# Fitting a minibinder to the helical face of chorismate mutase

The surface we are looking at belongs to a chorismate mutase from the Terrabacteria group. It is one face of a helix, where charged side chains surround a small nonpolar patch, together with the end of a neighbouring helix and the loop that follows. A minibinder of 65 residues covers it with its second and third helices.

Here is the target: METVKAFRGATTVDANTREAILAATRELLTEMIARNKIDPRRVISVFFTATPDLNAAFPAEAARQLGYNDWALLDSVEMAVPGSLPRCIRVLIHAYHGGPGQEVQHVYLREAKTLRPDRVAARD

And here is the starting binder: GAEEIVREGLRRIREIEDDQAAMRALVELHTWAYENITDPAERERVAADFRQLLAEFDERLARKQ

The predicted pose of the binder on its target:
């Protein structure tokens, strides 16, 4: 009994450097996979956004560094809304997911914990 | 217990030369640990161990350019 689910995650990056961007993204991806028991072979798509102040690397490279070379990946720039959380990376994963009793757990790390979704958004 | 299994797994992962294979093994071990360790304080300690190993891989990757 397998359905497609959407998993959201976000984190922040300490500095606009290649190493910091990729390390933060690897951390976020590993937590999203672990907390949701995502089967990497059942991932449909992974979307990454980075706020404009993060331009030293493509976050999607972190997925390849983790060995997920067959994933469909897309990087994009997040809208530059004044007052929004700076140096932020967001991830959206679509995957087949249907383990018994498994609810989607959206993951917010570091300073992105301030972005904790309301209950309506968590159902998306 | 489960924490000892994680500790041994992390030791073995450090011995894997292929960075992508090592990181995939780390993710698998982390997933297992999340399933088998339910105490929040214990989960946090294990998560810190995974973050430390990821940081070690960051340095390995940087040296390879």

All the structures and effects we discuss come from computation, not from experiment. Substitutions are always in the binder, and we compare each mutant with the parent sequence, meaning the best design so far. Only an improvement replaces that parent.

## The edges of the interface

We begin with Q20Y and R51Q. Binder Q20 lies against target G67 and hydrogen-bonds to N69 and the backbone of R64, while binder R51 rests on target E27. Against the parent sequence, the pair is predicted to give a poorer binder. The mutant has no reliable placement, so we cannot read its contacts, but tyrosine may be unable to reproduce the bonds of the glutamine amide.

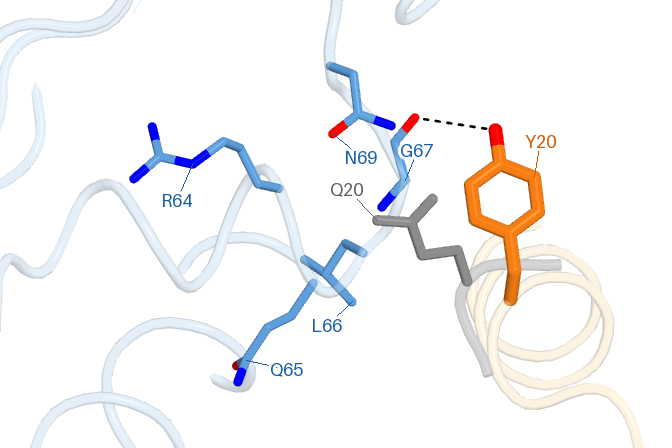
Q20Y near target R64, G67 and N69, with the old side chain gray, the new one orange and target residues blue. Dashes in these pictures mark polar contacts in a single prediction; a bond that most other predictions lack is treated as absent in the text.

Next come R24K and R51I, replacing arginines that touch target G67 and E27, respectively. We'd expect binding to be weaker than the parent's. The pose is uncertain, and either the shorter reach of lysine or the loss of charge beside E27 could be responsible.

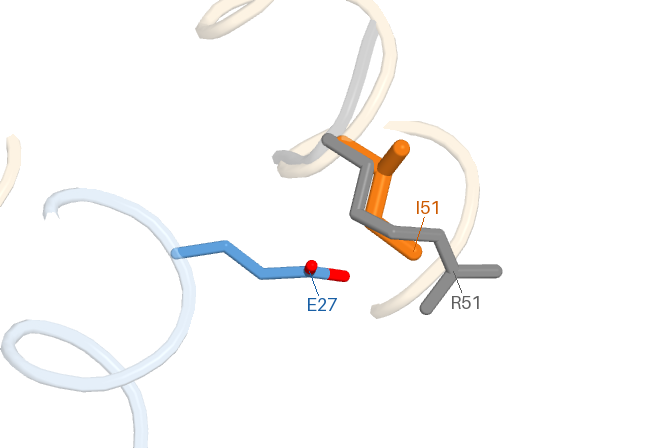
R51I beside target E27, laid onto the parent's pose.

K64R changes a residue near the end of the third helix that has no lasting contact with the target. The prediction classes it as roughly affinity-neutral, so we keep the parent. Arginine finds no steady partner either, which probably explains the indifference.

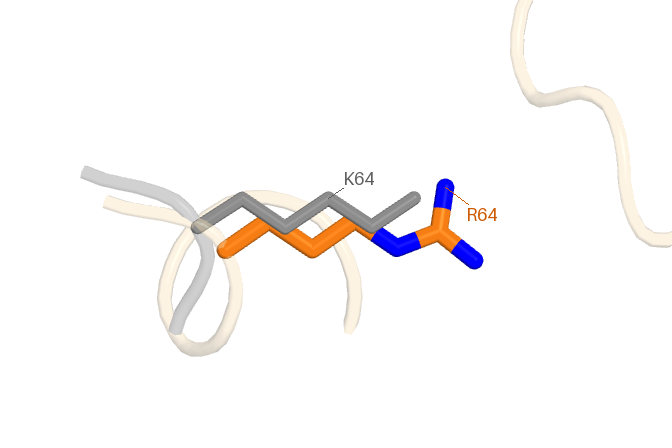
K64R, with no target residue close enough to be drawn.

Now take M23P with Y34R. Binder M23 sits on target L66, and binder Y34 lies over target A34 and R35 while hydrogen-bonding to Q105. This mutant's predicted engagement with the target fades, and no clear pose emerges. Proline tends to disrupt a helix and arginine gives up an aromatic ring, so both are suspects.

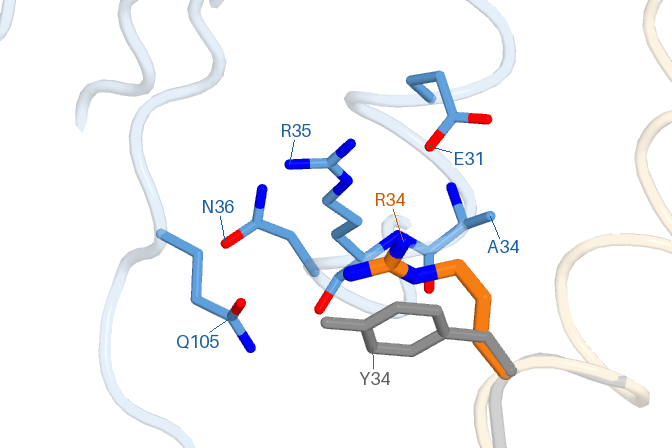
Y34R near target A34, R35 and Q105, laid onto the parent's pose.

D58K and L61F both fall in the third helix. Binder D58 touches target A23 and forms a salt bridge with R26, while binder L61 grazes target R26 and Q65. If we make both, the binder is predicted to bind worse. We lack a trustworthy structure, but a lysine facing R26 would plausibly turn attraction into repulsion.

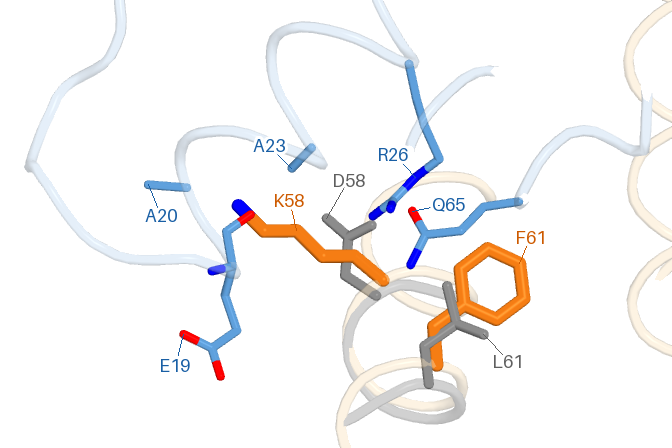
D58K and L61F near target A23, R26 and Q65, laid onto the parent's pose.

R24K with D58E keeps both charges, at the positions touching target G67 and bridging to target R26. Against the parent sequence, we predict a poorer binder. Its contacts are unresolved, though the result suggests that side-chain length or shape matters in at least one of these places.

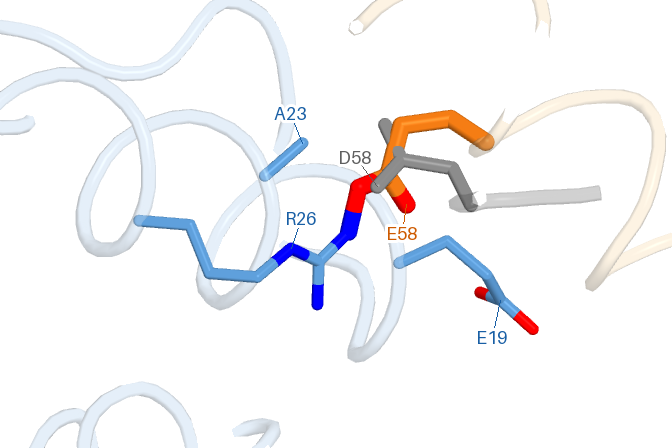
D58E beside target E19, A23 and R26.

Q20M and E35Y act at opposite ends of the second helix, where Q20 bonds to target R64 and N69, and E35 forms a salt bridge with target K37. We'd expect weaker binding than the parent's. No dependable pose results, perhaps because both ends give up a polar anchor at once.

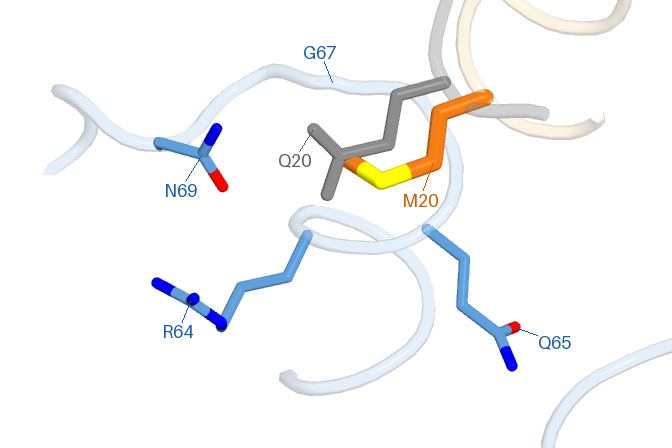
Q20M beside target R64, G67 and N69.

## Along the target's helix

Consider Y34L, A47T and L61A together. Y34 covers target A34 and R35, A47 has no steady partner, and L61 only brushes the target. The predicted classification is affinity-reducing. The mutant cannot be placed with confidence; smaller side chains at 34 and 61 may cost packing, but we cannot separate the three changes.

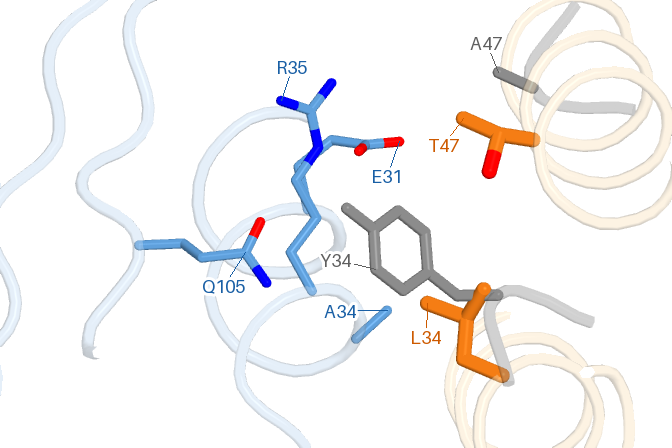
Y34L and A47T, with target E31, A34, R35 and Q105.

R51E alone reverses the charge of the residue resting on target E27. In the prediction, engagement with the target fades. We have no firm pose, but repulsion between two glutamates is a reasonable inference, and both earlier mutants at 51 also removed its positive charge.

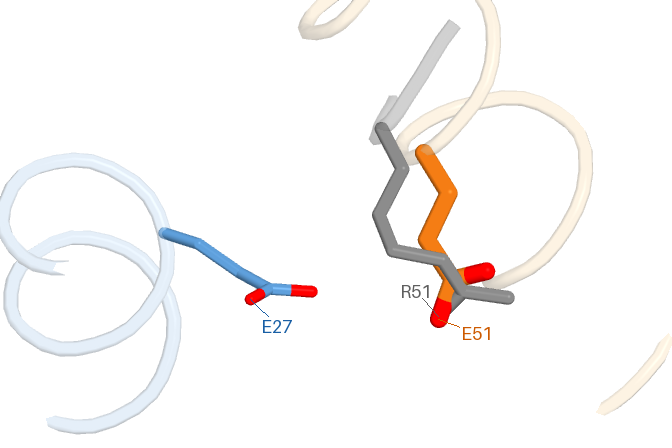
R51E beside target E27.

Next we pair T31V with L61Q. Binder T31 lies against target A34 and K37, and L61 skims target R26 and Q65. With both made, the binder is expected to bind worse. Its position on the target is uncertain, and this pair alone cannot tell us which substitution matters.

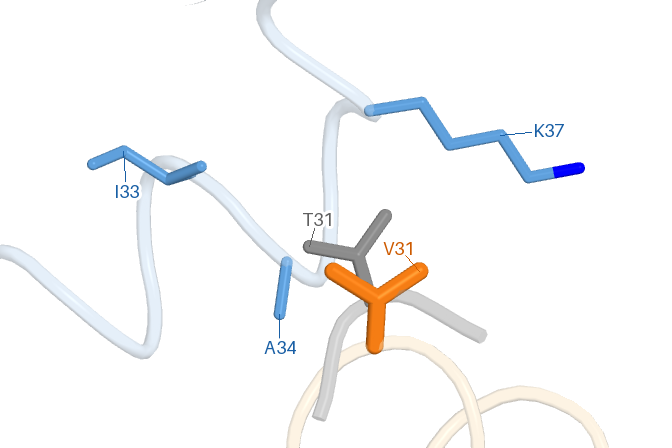
T31V beside target I33, A34 and K37.

Here is L61Q by itself, changing only that light contact with target R26 and Q65. It is predicted to leave a poorer binder than the parent sequence, again without a settled pose. So L61Q is enough to do harm. Such a slight contact hardly explains it, though leucine might help hold the binder's own helices together.

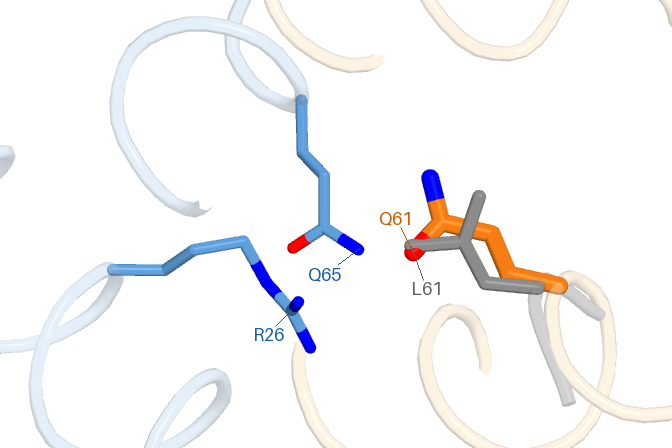
L61Q beside target R26 and Q65.

Y34F removes just the hydroxyl from the tyrosine that covers target A34 and R35 and bonds to Q105. We'd expect binding to be weaker than the parent's. The new contacts are unknown, but since the ring remains, the hydroxyl's hydrogen bonding is probably what is missed.

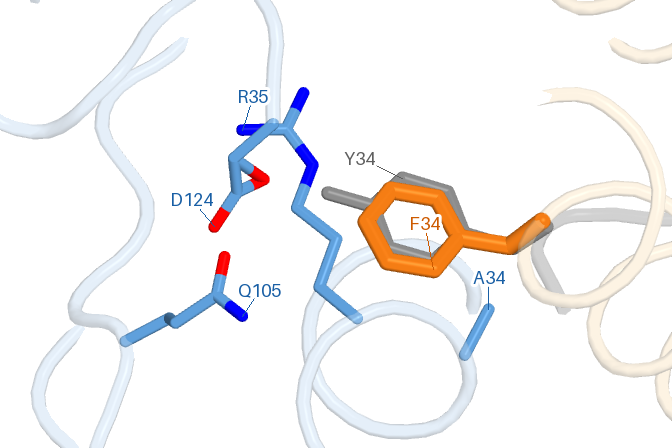
Y34F beside target A34, R35, Q105 and D124.

Now we combine Q20H, A47Y and L61V. Q20 bonds to target R64 and N69, A47 makes no regular contact, and L61 makes only a glancing one. The computed classification is affinity-reducing, with no convincing placement. We cannot assign blame, although positions 20 and 61 have both appeared in unfavorable mutants before.

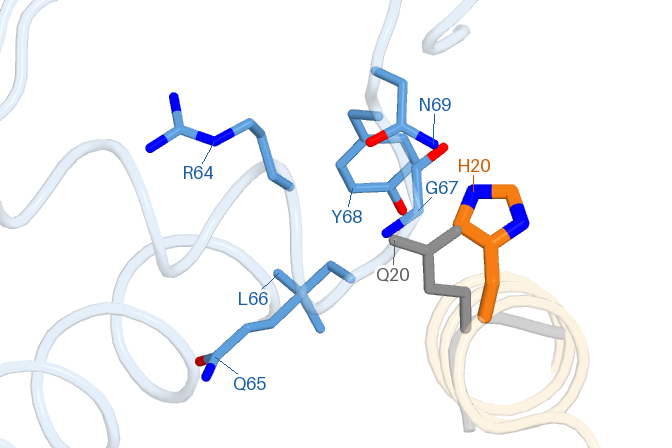
Q20H near target R64, G67 and N69, laid onto the parent's pose.

V27S and R51Y replace a valine nestled against target T30 and I33 and the arginine on target E27. Predicted engagement fades, and the pose is left in doubt. Serine may be too small and polar for that patch, but the charge at 51 disappears as well.

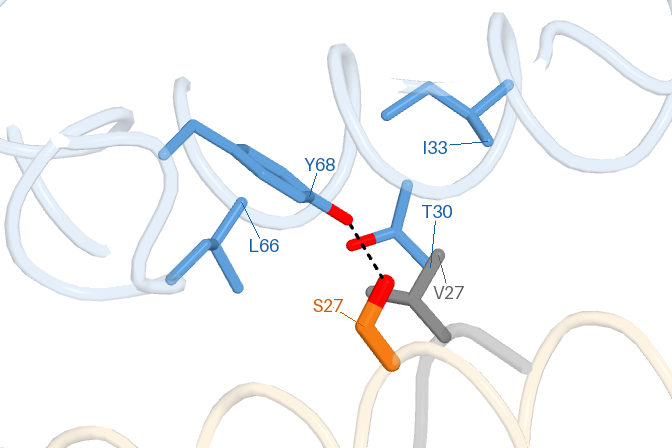
V27S beside target T30, I33, L66 and Y68.

L54S puts a small polar residue in place of a leucine that leans on target E27. If we make it, the binder is predicted to bind better, and this mutant becomes the parent sequence.

S54 has no steady target contact. Elsewhere, binder H30 shifts its packing from target A34 to T30, binder T31 loses touch with target K37, and binder D58 with target A23. These contacts do not readily explain the gain. Perhaps removing a greasy side chain leaves E27 better exposed to water, or lets the helices settle differently.

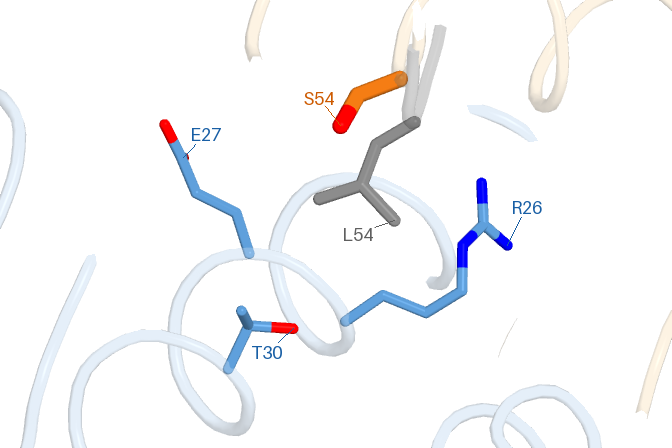
L54S beside target R26, E27 and T30.

## The centre of the site and its flanks

On this parent we try Q20Y with R43K. Q20 still bonds to target R64 and N69, and binder R43 forms a salt bridge with target D124. The pair is predicted to leave a far poorer binder, with no credible pose. Every mutant that replaces Q20 has fared worse, which suggests its amide matters, but each carries another substitution too.

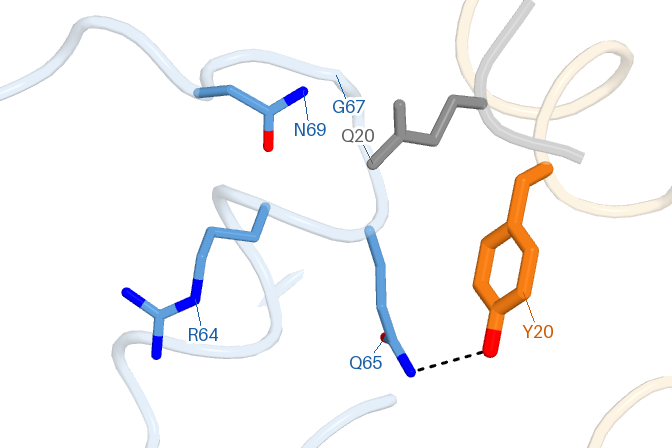
Q20Y beside target R64, Q65, G67 and N69.

Next are H30Y and I37V. Binder H30 touches target T30 and hydrogen-bonds to E31, while I37 sits in a binder loop without a steady target contact. We'd expect binding to be far stronger than the parent's, and both substitutions go forward.

Y30 keeps a hydrogen bond to target E31 and spreads across T30, E31 and A34. The larger ring plausibly covers this stretch of helix more fully while still satisfying the glutamate. We never see I37V alone, however, so the gain belongs to the pair.

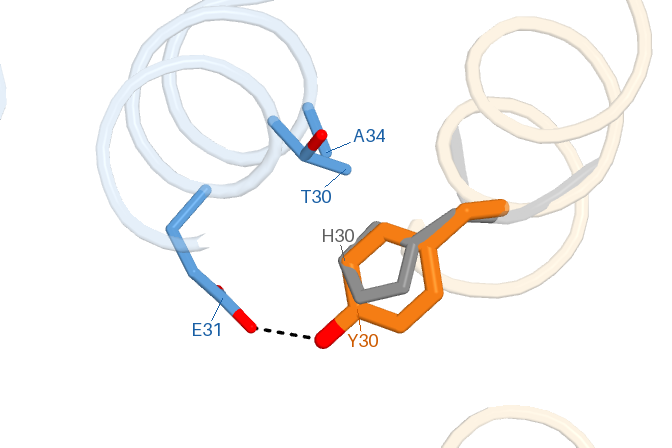
H30Y beside target T30, E31 and A34.

T31V now comes alone, exchanging a hydroxyl for a methyl on the residue that touches target A34. Its predicted classification is affinity-reducing, so threonine stays. V31 still touches A34, while target R26 gains a contact with binder M23 and loses one with binder L61. The local packing offers no explanation; a polar group may simply suit a position so near target K37.

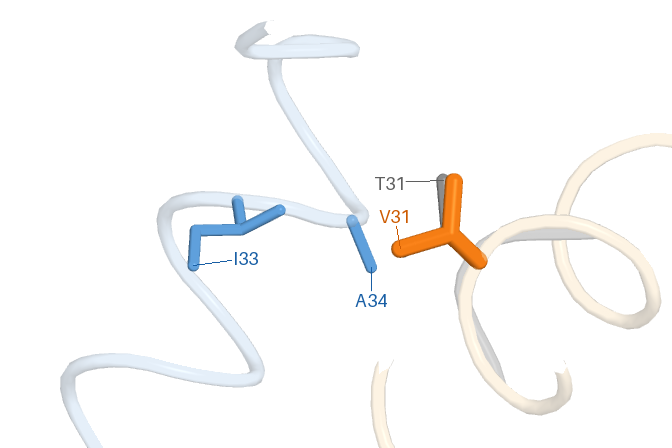
T31V beside target I33 and A34.

Now take Y30R, A41E and R51K. Y30 covers target T30, E31 and A34 and bonds to E31, whereas neither A41 nor, in this parent, R51 touches the target steadily. Predicted engagement intensifies, and all three substitutions are kept.

R30 still lies along target T30 and A34 and now forms a salt bridge with E31. Binder E41 and K51 have no steady partners. Binder Y34 gains packing and a hydrogen bond with target E31, and binder T31 regains target K37. Meanwhile, binder M23 loses its contact with target Q65, and binder R24 its hydrogen bond to the backbone of target G67. Arginine's long stem and charged tip seem well matched to this spot, though its contribution is not isolated.

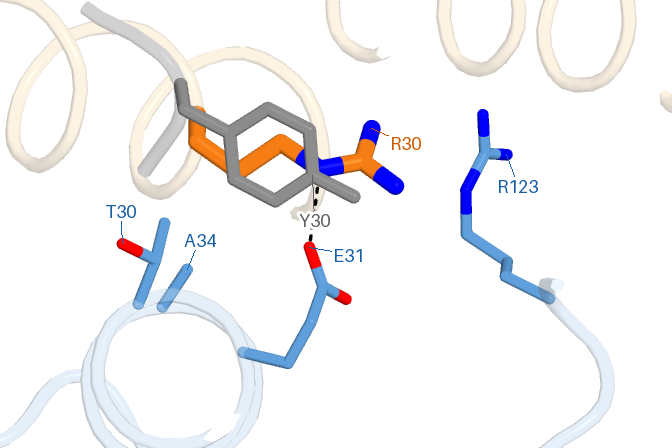
Y30R beside target T30, E31, A34 and R123.

## The interface as a whole

That mutant is the best design overall. It carries H30R, I37V, A41E, R51K and L54S relative to the start, is predicted to bind far better, and has a confidently modelled interface.

Its sequence is: GAEEIVREGLRRIREIEDDQAAMRALVELRTWAYENVTDPEERERVAADFKQLSAEFDERLARKQ

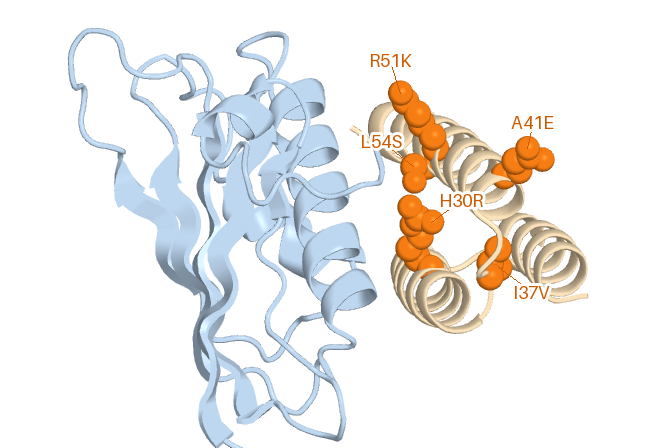
The final complex, with the target pale blue, the binder pale orange and side chains that differ from the start as orange spheres.

So what does this target want? The predictions favor a second helix with nonpolar M23 and V27 against target L66, T30 and I33, held between polar anchors: binder Q20 at target R64 and N69, and binder E35 at target K37. On the third helix, binder D58 and L61 meet target R26, and just beyond it the binder's Q65 bonds to target R18. Apart from L61, these preferences rest on modelled contacts and combined substitutions.

Around target E31 and A34, the predictions favor side chains that both pack and make polar bonds: arginine or tyrosine at binder position 30, and tyrosine at 34, with threonine at 31. Near target E27, they favor serine over leucine at 54 and a positive residue at 51. They argue against an acid at 51, glutamine at 61, and removing the hydroxyl at 31 or 34, however conservative that change looks.